Biochemist: The target is a PqqD family peptide modification chaperone from Eubacteriales: MNCIDKNLLLKVADGVRAREEEFGLLIVSKTTPAMSLNMDSKFVWNLIDGINTVGNIIDKVKVEYEADDVEENVYAILNGFMQLKLVHQAE
The starting nanobody, numbered sequentially, is: QVQLQESGGGLVQPGGSLRLSCSASGSISGIDSVGWYRQALGKQRELVANISSGGILRYIDSVKGRFTISRDNAKNMVYLQMNSLKPEDTAVYFCNAAIPALGTSAIQFLYWGQGTQVTVSS

A model of the two together, with the target as the first chain:
Amino acid sequence: MNCIDKNLLLKVADGVRAREEEFGLLIVSKTTPAMSLNMDSKFVWNLIDGINTVGNIIDKVKVEYEADDVEENVYAILNGFMQLKLVHQAE
Amino acid sequence: QVQLQESGGGLVQPGGSLRLSCSASGSISGIDSVGWYRQALGKQRELVANISSGGILRYIDSVKGRFTISRDNAKNMVYLQMNSLKPEDTAVYFCNAAIPALGTSAIQFLYWGQGTQVTVSS
């Protein structure tokens, strides 16, 4: 599991679009196959706005899920987004 | 790569029934869920029903009680029984397979077949 600097800002890559589905989120881009996000990764995705730091995202996940032990799961989700080039460092 | 082929579409009167079939072949060992999407003329493709590898069934509200998804793992087949069909069910129906990206169900690649037309009209 790769930790992420909690002070980083992330943003959605250019050309990546998301569409609401009843059970998740559909991700479309011109360069990748369509993807779906489950409800947990959808929640994290919706917090990526260039304003929330990684630390802010973790804190909001803790509140939403009423859970203290979420960091590793949030890191896994965010690293997956970056590895698939859906998300990158804002700067 | 997974290959999906749909059959069973057609023209049916309102209130009628159709059963769609989908055969899966190729690289099927990684499939995490299978299901059906549909796309009406001029609209975006939408999920209809889904069955996970663990057997969890999901339906959108507009088809609950009318549509039943099932699968036969021995034959690598997925079925959609559509009863009490309405004109608003008219669409191309796509069989769908979801395969985990990076080994997790949190993010999944989606693959579709070529689609089968269902038309509900008097």

Structural biologist: Every structure and binding effect we discuss is a computational prediction, not a measurement.

Biochemist: Is binding lost with R58N+Q108Y?

Structural biologist: Yes, predicted binding declines. The binder's CDR2 residue Arg58 rests against target Phe23, a contact the shorter asparagine loses. In CDR3, Tyr108 keeps the backbone pairing with target Ser36 but lacks glutamine's additional hydrogen bond. The starting design remains our template, the best so far.

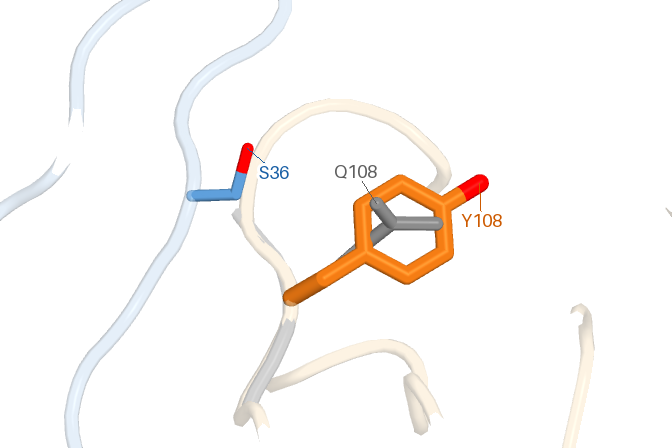
Q108Y beside target Ser36, with the old side chain gray, the new one orange and target residues blue. In every panel, a dashed line is a polar contact in that particular model; the description keeps to bonds found in a majority of the models.

Biochemist: Does R58K+L102G+A106G+F109Y make the nanobody a weaker binder?

Structural biologist: Yes, weaker in the prediction. Lys58 and Tyr109 preserve their predecessors' contacts. But in CDR3, Gly102 gives up leucine's packing against the target helix at Gly80, Gln83 and Leu84, and Gly106 loses a backbone hydrogen bond to target Ser41. Two glycines may also loosen the loop.

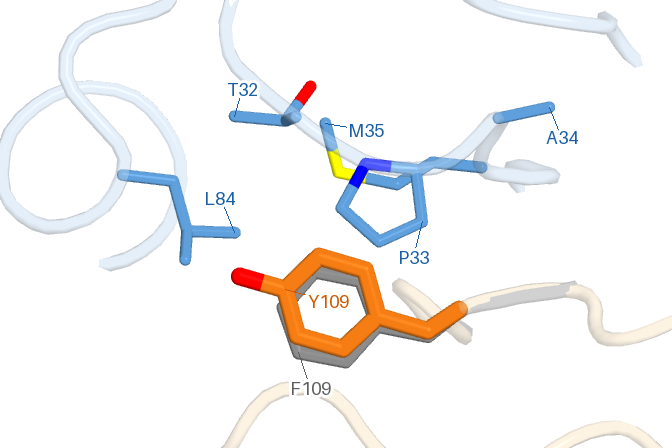
F109Y near target Pro33, Met35 and Leu84.

Biochemist: Does A106V+L110W push affinity up or down?

Structural biologist: Predicted affinity goes sharply down, and no reliable complex emerges. In the template, Ala106 and Leu110 pair their backbones with target Asn38 and Ala34. Tryptophan may crowd its site, or branched valine distort the pairing.

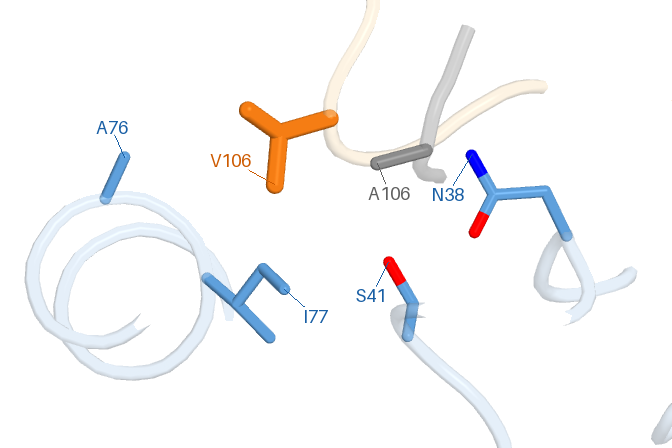
A106V near target Asn38, Ser41 and Ile77.

Biochemist: Does L102F+A106Y render the binder less effective?

Structural biologist: No, more effective in the model, so this mutant becomes the template. Phe102 covers the same helix residues as leucine. Tyr106 keeps alanine's backbone bonds, adds packing against target Asp40, Ser41 and Ile77, and hydrogen-bonds to Asn73. Binder Ser105 also gains bonds to target Asn38. A ring with a polar tip plausibly suits this partly polar patch, though neither substitution is tested alone.

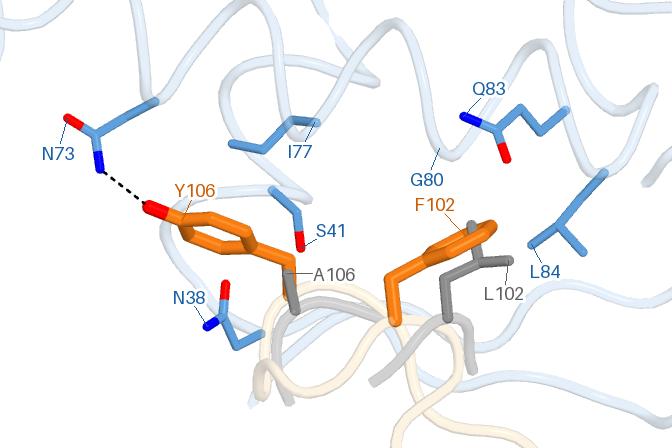
A106Y and L102F with target Ser41, Asn73, Ile77, Gln83 and Leu84.

Biochemist: Does Y59V+S105I+Y106Q+I107H outperform the template?

Structural biologist: No, it is predicted to underperform badly, with no dependable binding arrangement. Besides removing Tyr106's ring, it puts polar histidine where Ile107 nestles among target Met35, Leu37, Gly80, Phe81 and Leu84. That hydrophobic patch probably disfavors it, but four substitutions share the blame.

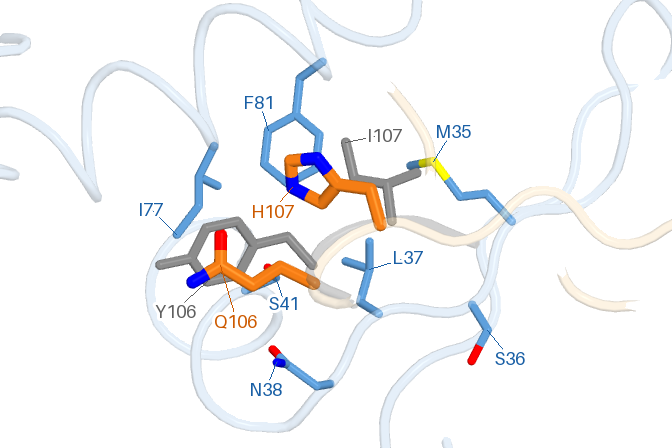
I107H and Y106Q near target Met35, Leu37, Ser41 and Phe81.

Biochemist: Is binding lost with G30N+F109Q?

Structural biologist: No, predicted binding is preserved, and the template stays. CDR1 position 30 makes no lasting contact either way. Gln109 still lies against target Pro33 and Met35, though it loses Leu84, while framework Tyr37 picks up target Glu21. An aromatic ring seems dispensable at 109.

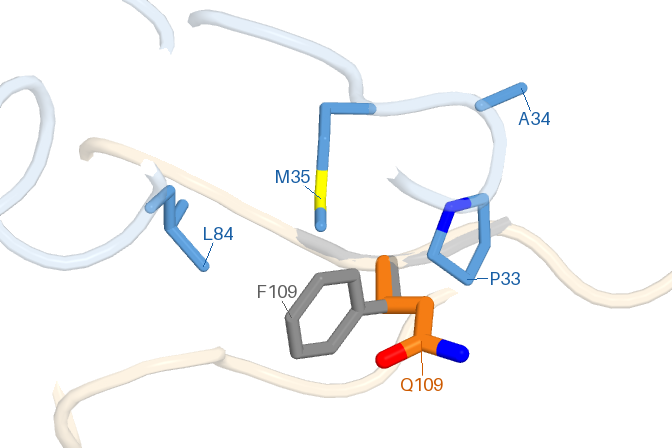
F109Q beside target Pro33, Met35 and Leu84.

Biochemist: Does F102N+Y106S make it a weaker binder?

Structural biologist: Yes, much weaker by prediction. Asn102 trades helix packing for a hydrogen bond to target Gln83, and Ser106 retains only the backbone pairing with target Asn38. Small polar side chains apparently cannot make up for both rings.

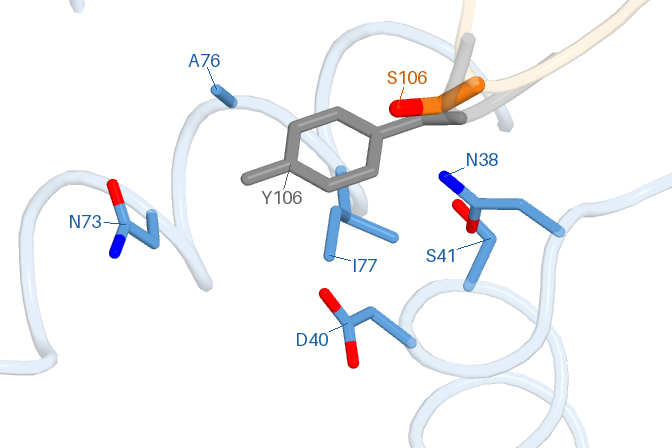
Y106S near target Asp40, Ser41, Asn73 and Ile77.

Biochemist: Which way does I56R+S105E move affinity?

Structural biologist: Neither direction, the model suggests, so the template stands. CDR2 position 56 has no stable target contact before or after. Glu105 keeps the backbone bond to target Asn38 and loses serine's other one, at little apparent cost.

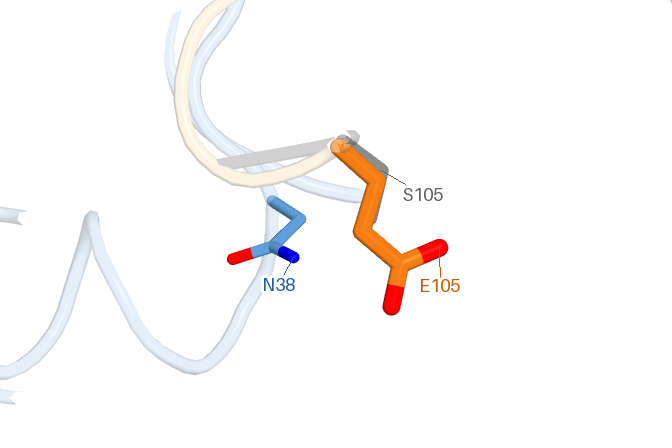
S105E beside target Asn38.

Biochemist: Is the binder less effective with Y59F+S105N+I107F+L110Q?

Structural biologist: Yes, it is computed to be less effective. Phe107 reaches target Ile77 but loses Leu84. Gln110 gains a hydrogen bond to target Ser36 while surrendering leucine's packing on Ala34 and Met35, perhaps a poor exchange. The framework's hold on target Arg19 also loosens.

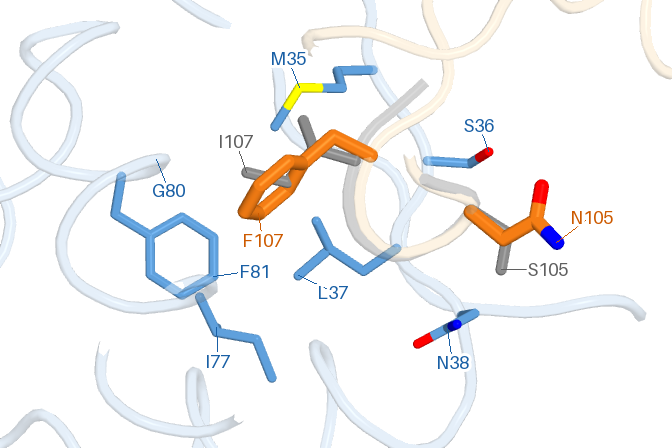
I107F and S105N near target Met35, Leu37, Asn38 and Phe81.

Biochemist: Does Y59F+F102R+S105H+I107V beat the template?

Structural biologist: No, its predicted binding falls far short. Arg102 only grazes target Gln83, His105 lets go of Asn38, and the smaller Val107 misses Gly80. Binder Tyr106 also loses its bonds to target Asn38 and Asn73, suggesting the loop sits less snugly.

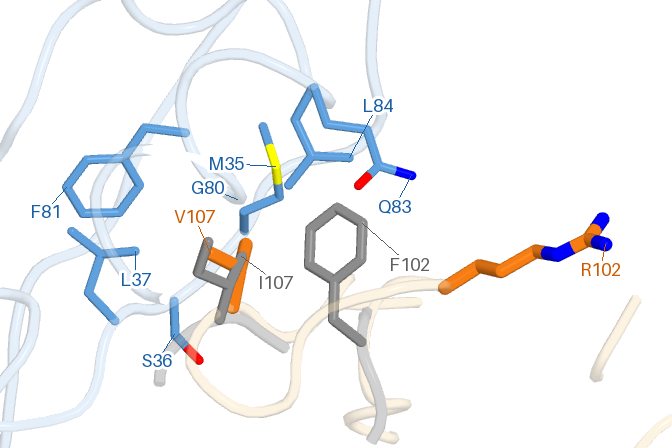
I107V and F102R near target Leu37, Gly80, Gln83 and Leu84.

Biochemist: Is binding lost with Y59H+F102R?

Structural biologist: Yes, predicted binding declines steeply. His59 loses tyrosine's faint touch on target Glu22 and Phe23. Arg102 again abandons the helix packing, and binder Ser105 releases target Asn38. A long, charged side chain may suit that largely nonpolar spot poorly, though both arginine mutants also alter 59.

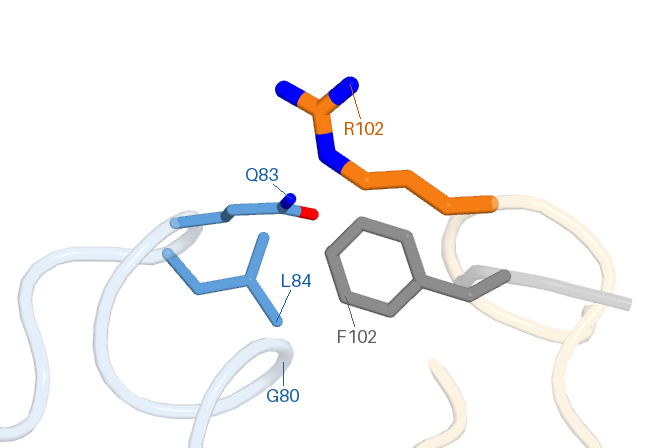
F102R beside target Gly80, Gln83 and Leu84.

Biochemist: Does F102T+S105G+Y106W+L110F weaken the binder?

Structural biologist: Yes, greatly, in the prediction. No trustworthy complex forms, so there are no new contacts to read. The substitutions remove the ring at 102 and the hydroxyl at 106 while enlarging 110, and any of these could matter.

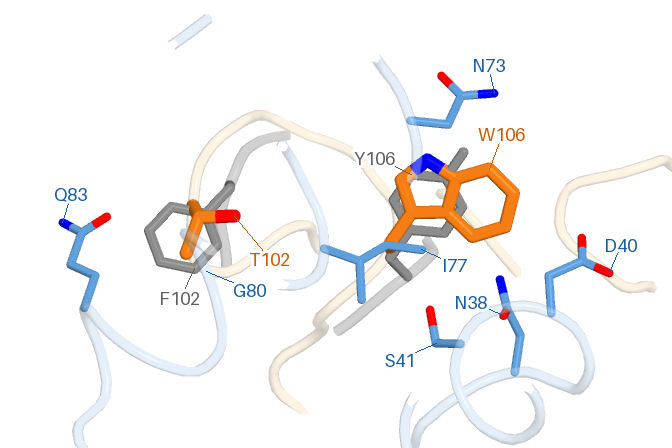
Y106W and F102T near target Ser41, Asn73, Ile77 and Gln83.

Biochemist: What is your view of V34L+Q108L: affinity up or down?

Structural biologist: Up, as modelled, making this the new template. Position 34 in the binder's CDR1 makes no steady target contact, and Leu108 keeps the same backbone pairing with target Ser36. The contacts don't explain the gain.

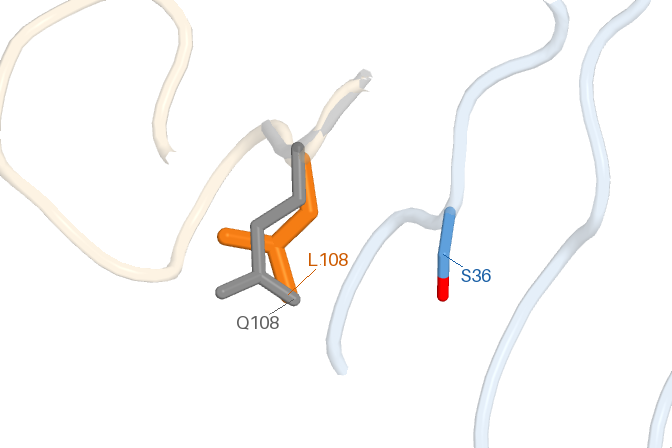
Q108L beside target Ser36.

Biochemist: Does F102G+F109Q leave the binder less effective?

Structural biologist: No, it is predicted to be equally effective, and the template stays. Gly102 merely brushes the target helix and Gln109 loses Leu84, but binder Ala101 now packs against Leu84 and Tyr37 engages target Glu21. These gains may offset the lost rings.

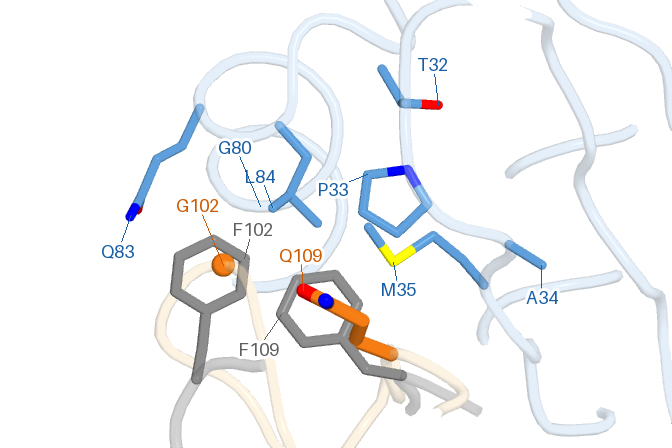
F109Q and F102G near target Pro33, Met35, Gln83 and Leu84.

Biochemist: Does S105E+F109Q outperform the template?

Structural biologist: No, it underperforms in the model. Glu105 loses both of serine's hydrogen bonds to target Asn38, Gln109 loses Leu84, and binder Tyr111 leaves target Pro33. Each substitution was tolerated in other company, so small losses may be adding up.

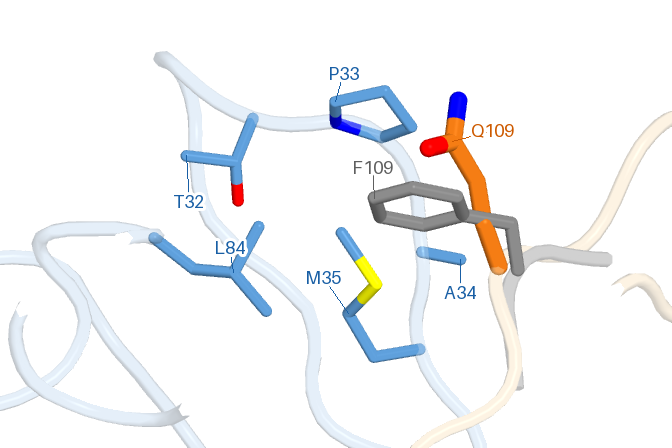
F109Q near target Pro33, Ala34, Met35 and Leu84.

Biochemist: Is binding lost with R58V+F102L?

Structural biologist: Yes, predicted binding drops heavily. Leu102 keeps the helix contacts, but Val58 loses target Phe23, and framework Ile60 and Asp61 lose contacts with Glu22. As with asparagine, a short side chain at 58 may undermine the hold on this target loop, although the reversion at 102 could contribute.

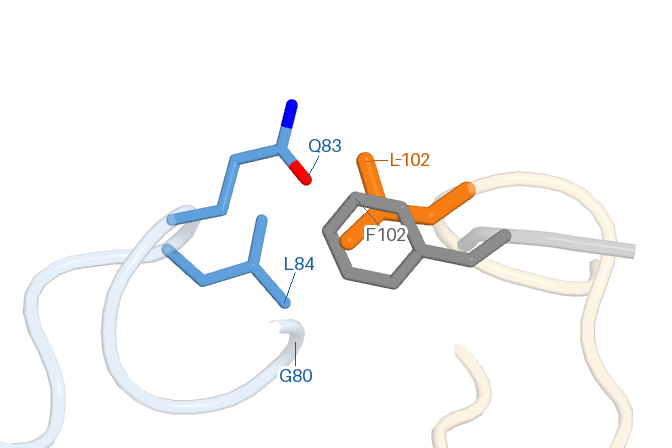
F102L beside target Gly80, Gln83 and Leu84.

Biochemist: Does F102I+S105P+Y106W+I107V give a weaker binder?

Structural biologist: Yes, a far weaker one by prediction. Ile102 and Pro105 make no lasting contacts. Trp106 reaches target Ala76 but loses Asp40 and the hydrogen bonds to Ser41 and Asn73, while Val107 loses Gly80 and Phe81. Hydrophobicity alone seems insufficient without the matching shape.

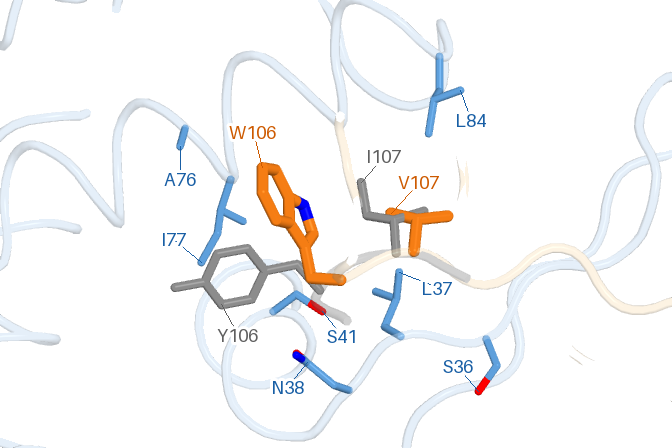
Y106W and I107V near target Leu37, Ser41, Ala76 and Ile77.

Biochemist: Does I56R+F102G+S105E+F109Q push affinity up or down?

Structural biologist: Predicted affinity goes up, and this becomes the template. Arg56 and Glu105 make no stable target contact, Gly102 skims the helix, and Gln109 keeps target Pro33 and Met35. Binder Ala101 and Tyr37 gain target Leu84 and Glu21, but they also did so with F102G+F109Q, which only tied. The contacts leave this improvement unexplained.

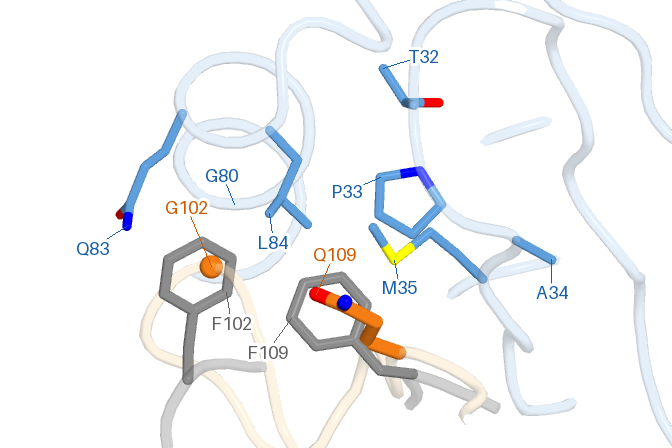
F109Q and F102G with target Pro33, Met35, Gly80 and Leu84.

Biochemist: Does R58N+Y59F+Y106K+L110I make the binder less effective?

Structural biologist: Yes, far less effective in the prediction, with no credible complex. It replaces Arg58, Tyr106 and Leu110 together, plausibly disturbing the hold on target Phe23, Asn73 and Met35 at once.

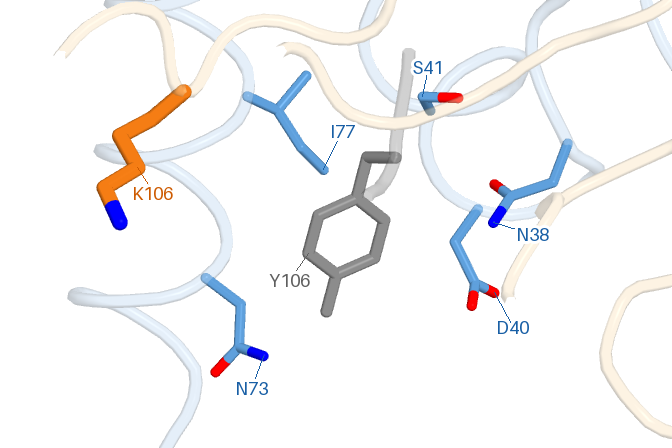
Y106K laid onto the template's pose, near target Asp40, Ser41, Asn73 and Ile77.

Biochemist: Which design is best overall?

Structural biologist: The one carrying V34L+I56R+L102G+S105E+A106Y+Q108L+F109Q relative to the start. It has a confidently modelled interface and far better predicted binding: QVQLQESGGGLVQPGGSLRLSCSASGSISGIDSLGWYRQALGKQRELVANISSGGRLRYIDSVKGRFTISRDNAKNMVYLQMNSLKPEDTAVYFCNAAIPAGGTEYILQLYWGQGTQVTVSS

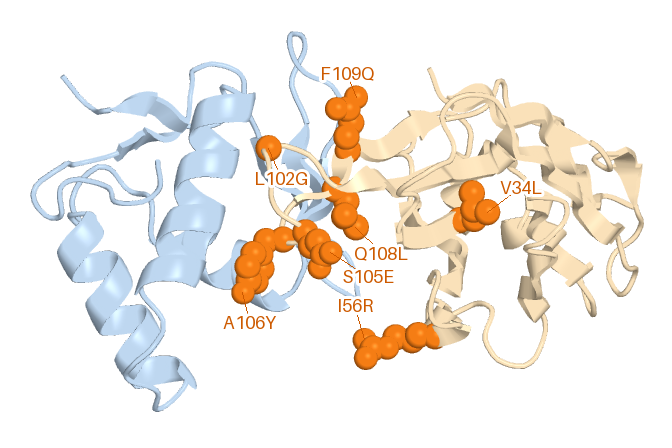
The final complex, with the target pale blue, the binder pale orange and side chains that differ from the start as orange spheres.

Biochemist: What does this target want from a binder?

Structural biologist: The predictions favor a CDR3 that pairs its backbone, at 108 and 110, with target Ser36 and Ala34. They favor tyrosine at 106 to reach target Asn73 and Ile77, isoleucine at 107 for the hydrophobic patch around Leu37 and Phe81, and leucine at 110 against Met35. Outside CDR3, they favor keeping Arg58 against target Phe23, along with the framework contacts to Arg19, Glu21 and Glu22.

Positions 105 and 109 can take polar side chains, depending on their company. Position 102 accommodates phenylalanine, or glycine in some combinations, with Ala101 covering target Leu84. The predictions discourage short side chains at 58, arginine or asparagine at 102, and replacing Tyr106, Ile107 or Leu110, though each warning rests on mutants with several substitutions.